The target is an Lrp/AsnC family transcriptional regulator from Euryarchaeota.

Target sequence: MIAFILCVVQPGTEEDVIEKISNMKNVIEVHELYGEYDMIVKVNVKELGELDILTSSIRRVPGVQMSSTMIKK

Starting antibody Fv, with each chain numbered sequentially: VH: EVQLVQSGAEVKKPGSSVKVSCKASGGSLRFEASSWVRQAPGQGLEWMGGIIPLIDMENYAQKFQGRVTITADESTSTAYMELSSLRSEDTAVYYCARVPLLKKEDDHFSWGQGTLVTVSS VL: NFMLTQPHSVSESPGKTVTISCTRSSGSIGSNAVYWYQQRPGSAPTTVIYRNNKRPSGVPDRFSGSIDSSSNSASLTISGLKTEDEADYYCQSAGIFSLYFVFGGGTKLTVL

Modelled complex:
Amino acid sequence: MIAFILCVVQPGTEEDVIEKISNMKNVIEVHELYGEYDMIVKVNVKELGELDILTSSIRRVPGVQMSSTMIKK
Amino acid sequence: EVQLVQSGAEVKKPGSSVKVSCKASGGSLRFEASSWVRQAPGQGLEWMGGIIPLIDMENYAQKFQGRVTITADESTSTAYMELSSLRSEDTAVYYCARVPLLKKEDDHFSWGQGTLVTVSS
Amino acid sequence: NFMLTQPHSVSESPGKTVTISCTRSSGSIGSNAVYWYQQRPGSAPTTVIYRNNKRPSGVPDRFSGSIDSSSNSASLTISGLKTEDEADYYCQSAGIFSLYFVFGGGTKLTVL
Repeated sequence: MIAFILCVVQPGTEEDVIEKISNMKNVIEVHELYGEYDMIVKVNVKELGELDILTSSIRRVPGVQMSSTMIKK
Repeated sequence: EVQLVQSGAEVKKPGSSVKVSCKASGGSLRFEASSWVRQAPGQGLEWMGGIIPLIDMENYAQKFQGRVTITADESTSTAYMELSSLRSEDTAVYYCARVPLLKKEDDHFSWGQGTLVTVSS
Repeated sequence: NFMLTQPHSVSESPGKTVTISCTRSSGSIGSNAVYWYQQRPGSAPTTVIYRNNKRPSGVPDRFSGSIDSSSNSASLTISGLKTEDEADYYCQSAGIFSLYFVFGGGTKLTVL
């Protein structure tokens, strides 16, 4: 199951946030964005329970202020 | 430096449909927002709708909701805009525009050359 | 929903400076990135300013963009005006991930 997590990140923390999120299990891609979101995280998880755990882990990274999850399909 | 090439001019009858293509010479359509804009003779730019293939998102201006369909083919780096139930007031130049989503230098909208669609009886 | 208002036309002499305004009717101008496009007659638009104040490669540094929160507006400033700057100019507010784009009505710049 593929999902996308859009993050708003505190200015000045982007590099540290990318490093921490990139090292998480089931994270496929992390990209910096322009506009209303600062980051997009592509993940591949088995089911919704794993997605909830991963989303919670991302939100706990220092500098992550908000996230919004989009499930593909 | 993305080059956008649109399909050629079309003459259509009222009530028919038109499908305009927009092919990029570079970049990744998946990581871009594709936007469609039209310009009637002597008028300003009017946004019609757009698509973000990465997240399966599309949105349309209220004026065109129900008549416009925007799609993308990532394998050919081509976006499409289809406008149905054509009327004479749909006579315009139709532009595609794209912007990269990923942070990098020179991440701005690139425009296609435009496609004239003429709707006449 | 909001509108972007531009003057219908502006004119100025070669070598001088012109400023084209783009005023947002509701909500903050700073909520979305602002883009500026130049369109010469018979041609497709081209981007001269992206994300409020940045220039694409190849755009002269006499083109600049700014945001003014107090007037809830964006501005395009063209210094050292040249006759080739005569064109229509459009502002756009772009919420890229919301796919919510609004164009201003356009401004005809005449260089006398």

Nothing here comes from a binding experiment: every structure and every effect is a computed prediction.

## Round 1: light-chain R51Y

The substitution R51Y, in light-chain CDR-L2, makes predicted binding stronger, and this variant becomes the current lead. Both arginine and tyrosine rest against target Y34, but an aromatic ring may be the better partner for that aromatic side chain.

The interface also adjusts elsewhere. Light-chain I96 gains a backbone hydrogen bond to target E36, and heavy-chain F31 replaces heavy-chain I55 against target F4, so the benefit need not be entirely local.

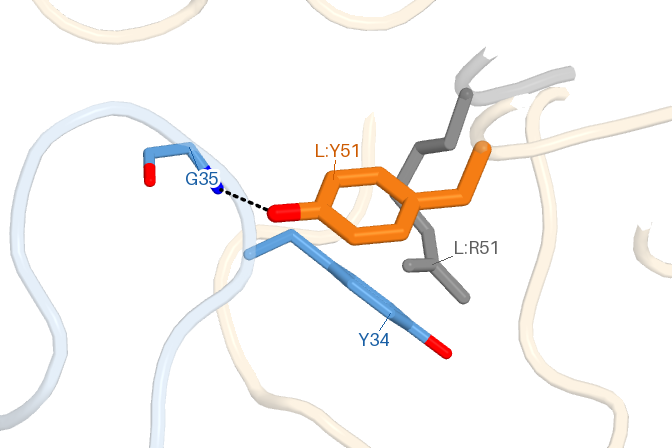
Light-chain R51Y, with the old side chain in gray, the new one in orange, and target Y34 and G35 in blue. Dashes in these pictures mark polar contacts in a single prediction; only those that persist from model to model count as bonds in the text.

## Round 2: heavy-chain L102F

With L102F in heavy-chain CDR-H3, computed binding goes down, so leucine stays. Leucine lies against target H31, while phenylalanine also reaches target L33 and I40.

That extra reach comes with losses nearby. Heavy-chain F31 comes away from target F4 and H31, and heavy-chain R30 gives up a salt bridge with target E29 and sits near the like charge of target K72. The larger ring probably disturbs its neighbors more than its own packing can repay.

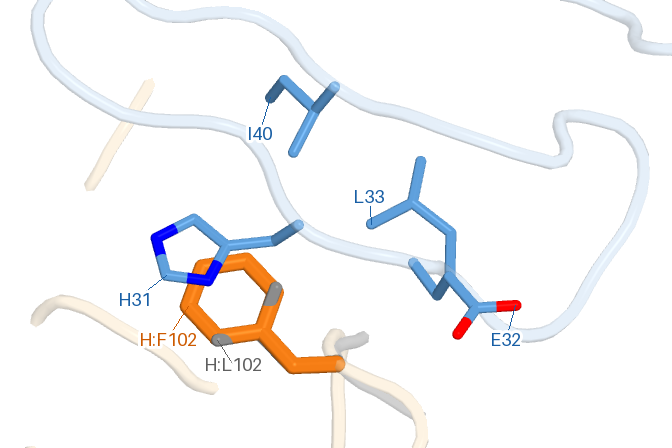
Heavy-chain L102F beside target H31, E32, L33 and I40.

## Round 3: heavy-chain K103T

One position along CDR-H3, K103T underperforms the current lead in silico and is dropped. Lysine makes a backbone-to-backbone hydrogen bond with target E32 and lies along target E32, L33 and Y34. Threonine keeps the hydrogen bond but loses the packing against E32.

Lysine's long hydrocarbon stem can serve as a packing surface, and a short, branched residue seems unable to cover the same ground. New contacts elsewhere, with target F4 and L6, do not make up the difference.

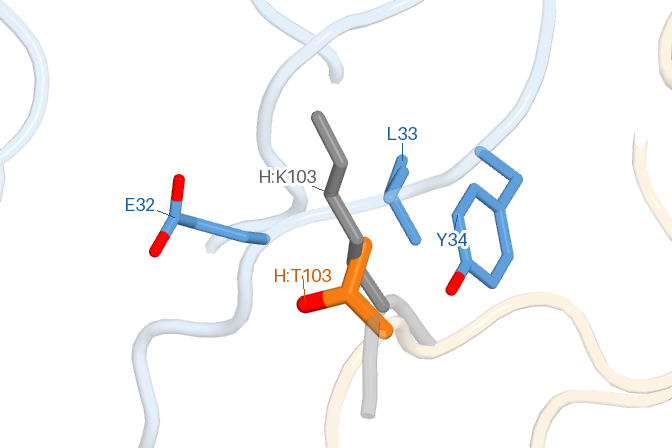
Heavy-chain K103T with target E32, L33 and Y34.

## Round 4: light-chain I96Y

In light-chain CDR-L3, I96Y leaves predicted binding about the same, and the current lead keeps isoleucine. Either residue packs against target Y34 and G35 and makes a backbone hydrogen bond to target E36, so the larger ring appears to do the same job. Some other contacts disappear at no evident net cost, including a hydrogen bond from light-chain S98 to target E36.

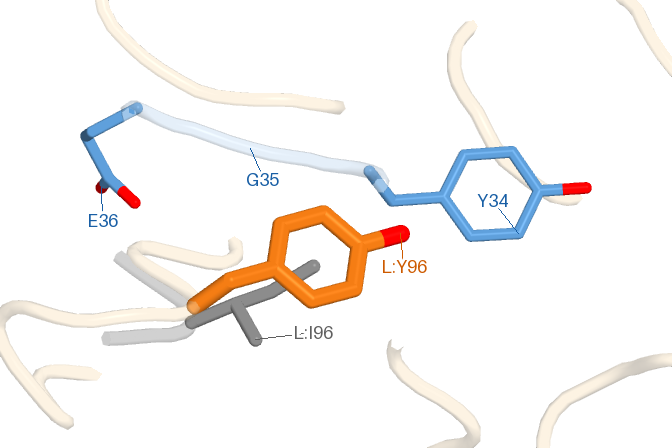
Light-chain I96Y next to target Y34, G35 and E36.

## Round 5: heavy-chain K104R

The conservative CDR-H3 substitution K104R is predicted to be harmless, but it brings no gain and is not adopted. Lysine has a backbone hydrogen bond to target Y34, whereas arginine only grazes that residue. Losing the bond with so little effect suggests that it contributes little.

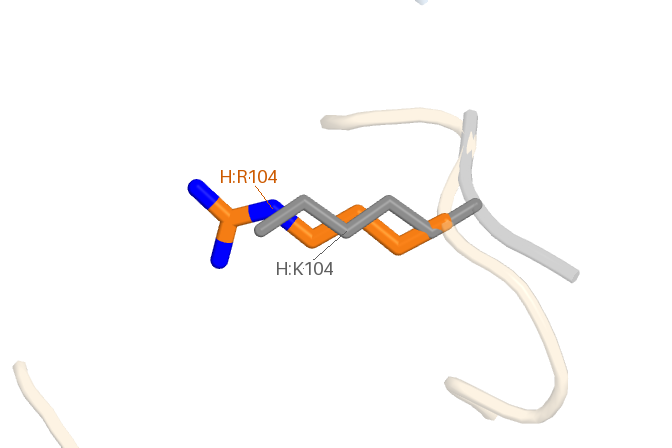
Heavy-chain K104R, with no target residue near enough to draw.

## Round 6: heavy-chain K103F

The modelled interaction gets weaker with K103F in CDR-H3, and lysine is retained. Phenylalanine preserves the backbone bond to target E32 and the packing against target E32 and Y34, but misses target L33. Among other shifts, light-chain I96 stops packing against target Y34, while heavy-chain D56 gains a salt bridge with target K72.

Threonine and phenylalanine each lose a different part of lysine's footprint. A long, flexible side chain may be what spans this stretch, and its positive charge may also suit the acidic target E32.

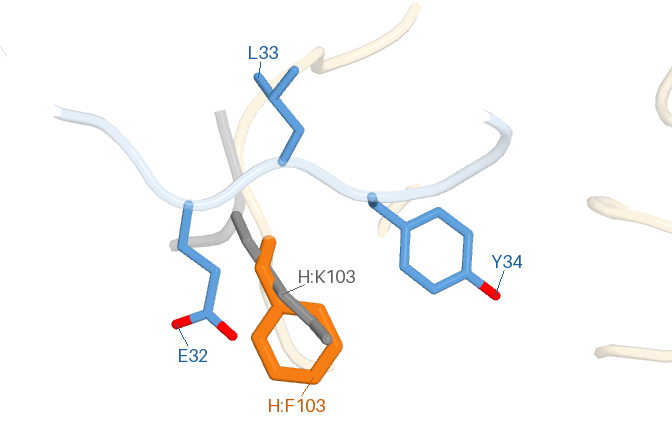
Heavy-chain K103F alongside target E32, L33 and Y34.

## Round 7: light-chain I96V

Shortening a CDR-L3 side chain through I96V is predicted to be harmful, so the current lead is unchanged. Valine is only one carbon smaller, yet it loses the packing against target Y34 and G35 and the backbone bond to target E36, which it now merely brushes.

Since tyrosine is tolerated here, the position seems to need a minimum reach more than an exact shape. Side-chain packing may hold the backbone where it can form its hydrogen bond.

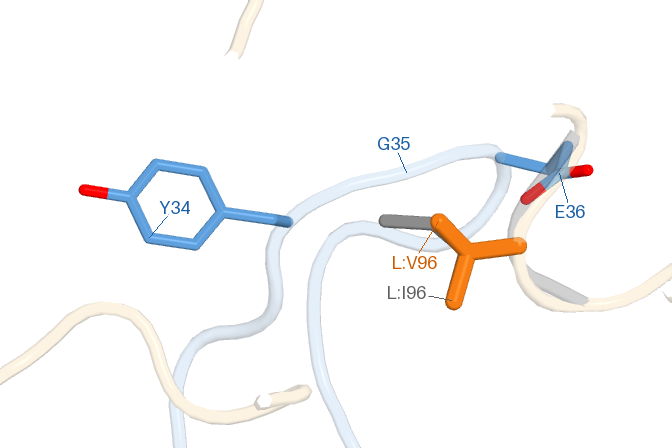
Light-chain I96V near target Y34, G35 and E36.

## Round 8: heavy-chain L101F

Computed binding holds steady with L101F in CDR-H3, and leucine remains. Both residues form a backbone-to-backbone hydrogen bond with target Y34. Phenylalanine adds packing against target L33 without a clear benefit, which suggests that the backbone matters more here than extra side-chain bulk.

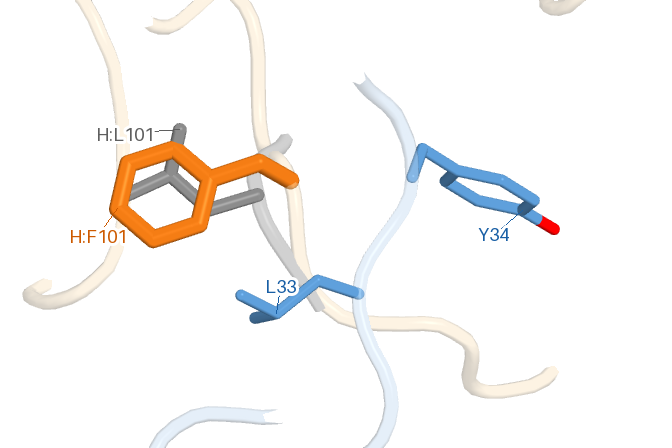
Heavy-chain L101F with target L33 and Y34.

## Round 9: heavy-chain D107G

Further along CDR-H3, D107G outperforms the current lead in silico and is carried forward with light-chain R51Y. Aspartate makes only glancing contact with target Y34, whereas glycine forms a backbone hydrogen bond to it. Heavy-chain E105 gains such a bond to the same tyrosine, and heavy-chain K104 loses its own.

Glycine can adopt backbone angles that are difficult for other residues, which plausibly lets the loop settle around target Y34. Removing a negative charge near an acidic stretch of the target could also help.

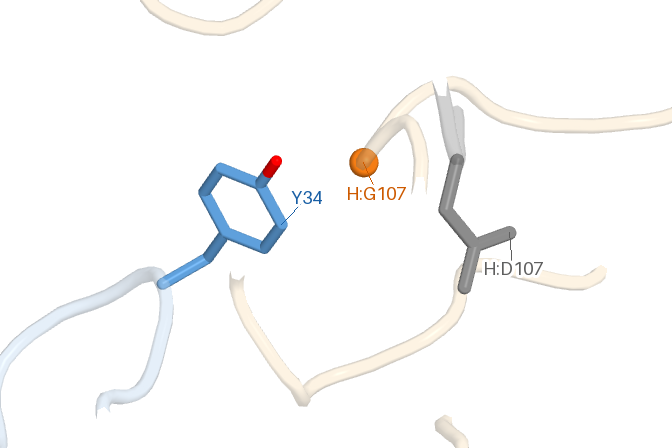
Heavy-chain D107G and target Y34, with the old binder laid onto the new pose.

## Round 10: heavy-chain M57L

In heavy-chain CDR-H2, M57L makes no real difference to predicted binding and is set aside. Neither methionine nor leucine touches the target consistently, so this exchange of hydrophobic residues has little to act on.

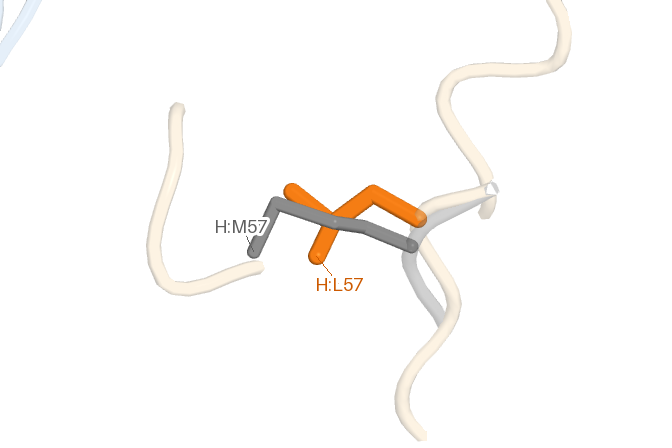
Heavy-chain M57L, with the target too distant to be drawn.

## Round 11: heavy-chain E58T

At the neighboring CDR-H2 position, E58T performs on a par with the current lead in silico, and glutamate stays. Neither side chain has a lasting contact with the target, and the negative charge here appears dispensable.

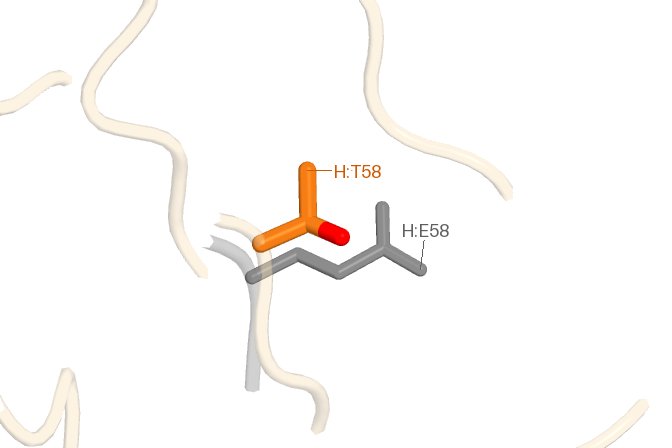
Heavy-chain E58T, with no target residue in drawing range.

## Round 12: light-chain F97I

The modelled interaction is about as strong after F97I in CDR-L3, and the substitution is not kept. Phenylalanine packs against target L6, L33, G35 and Y37, of which isoleucine retains only Y37.

The backbone hydrogen bond to target E36 survives, however, and light-chain S98 adds its own to that residue. The new bond may offset the lost packing, or the ring's broad footprint may be worth less than it looks.

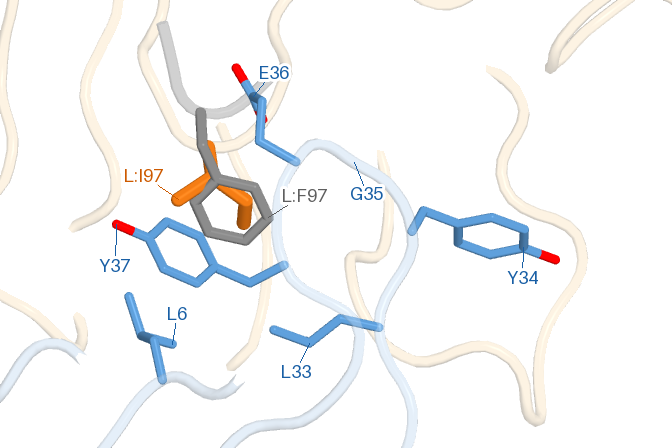
Light-chain F97I among target L6, L33, Y34, G35, E36 and Y37.

## Round 13: heavy-chain F109T

Near the end of CDR-H3, F109T sends computed binding up and joins the current lead. Neither residue is in steady contact with the target, so local contacts do not explain the result.

Elsewhere, heavy-chain D56 gains a hydrogen bond to the backbone of target K73, and heavy-chain F31 leaves target I40. An indirect effect on loop shape or on how the antibody sits is possible, though unproven.

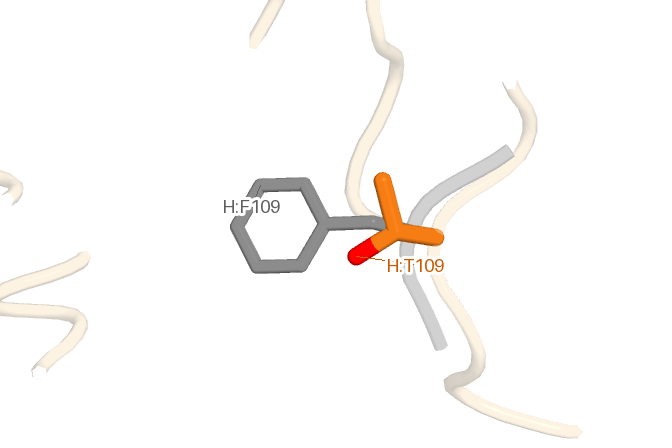
Heavy-chain F109T, with no target residue close enough to show.

## Round 14: heavy-chain H108Y

Next door in CDR-H3, H108Y gives weaker predicted binding, so histidine stays. Again, neither side chain holds a contact with the target. Heavy-chain L54 picks up packing against target I40, while the bond from heavy-chain D56 to target K73 disappears. The effect is presumably indirect, and these shifts do not establish its cause.

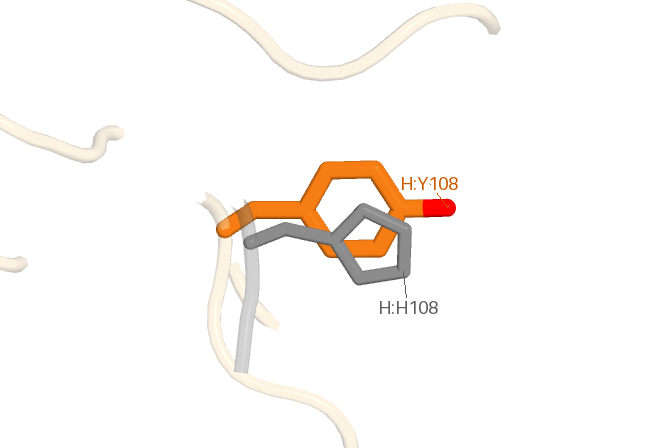
Heavy-chain H108Y, with the target out of drawing range.

## Round 15: heavy-chain M57L

Applied to the updated lead, the CDR-H2 substitution M57L is again predicted to be neutral and is left out. The position still has no consistent target contact. Heavy-chain F31 regains target I40, and heavy-chain D56 loses its bond to target K73, which cautions against blaming that bond alone for the previous round's result.

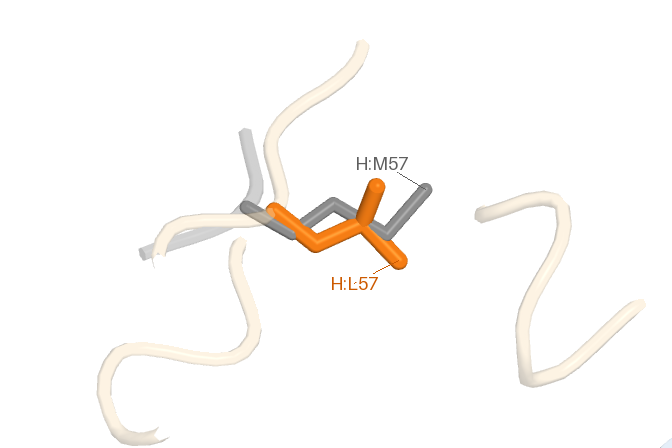
Heavy-chain M57L, shown without target residues because none is close enough.

## What this target wants from a binder

The best design combines light-chain R51Y with heavy-chain D107G and F109T. Its predicted binding is far stronger than that of the starting antibody, although the interface is modelled with only moderate confidence.

Final design: VH: EVQLVQSGAEVKKPGSSVKVSCKASGGSLRFEASSWVRQAPGQGLEWMGGIIPLIDMENYAQKFQGRVTITADESTSTAYMELSSLRSEDTAVYYCARVPLLKKEDGHTSWGQGTLVTVSS VL: NFMLTQPHSVSESPGKTVTISCTRSSGSIGSNAVYWYQQRPGSAPTTVIYYNNKRPSGVPDRFSGSIDSSSNSASLTISGLKTEDEADYYCQSAGIFSLYFVFGGGTKLTVL

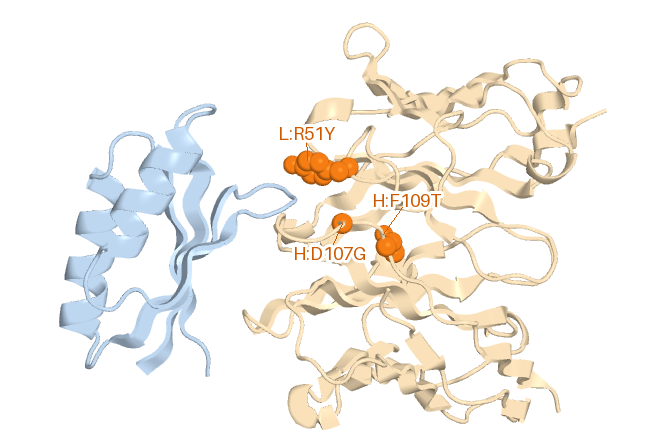
The final complex, with the target in pale blue, the binder in pale orange and the side chains that differ from the start as orange spheres.

The predictions favor a binder that grips the target from E32 to Y37, centered on Y34. Heavy-chain L101, E105 and G107 make backbone hydrogen bonds with that tyrosine, while heavy-chain K103 and light-chain Y50, Y51 and I96 pack around it. On either side, backbone bonds link heavy-chain K103 to target E32, and light-chain I96 and F97 to target E36. Beyond this stretch, hydrophobic heavy-chain L54 and I55 cover target F4 and M70, and acidic heavy-chain D56 and E74 pair with target K72, though none of these binder positions is tested by substitution.

In the light chain, the models prefer tyrosine to arginine at 51 and a side chain with at least isoleucine's reach at 96, while 97 accepts phenylalanine or isoleucine. In the heavy chain, they favor leucine at 102, long and flexible lysine at 103, glycine at 107 and, away from direct contact, threonine over phenylalanine at 109.

They disfavor phenylalanine at heavy-chain 102, threonine or phenylalanine at heavy-chain 103, tyrosine at heavy-chain 108 and valine at light-chain 96. Added bulk in CDR-H3 brings no predicted gain wherever it is tried, and that loop's improvements come from smaller residues.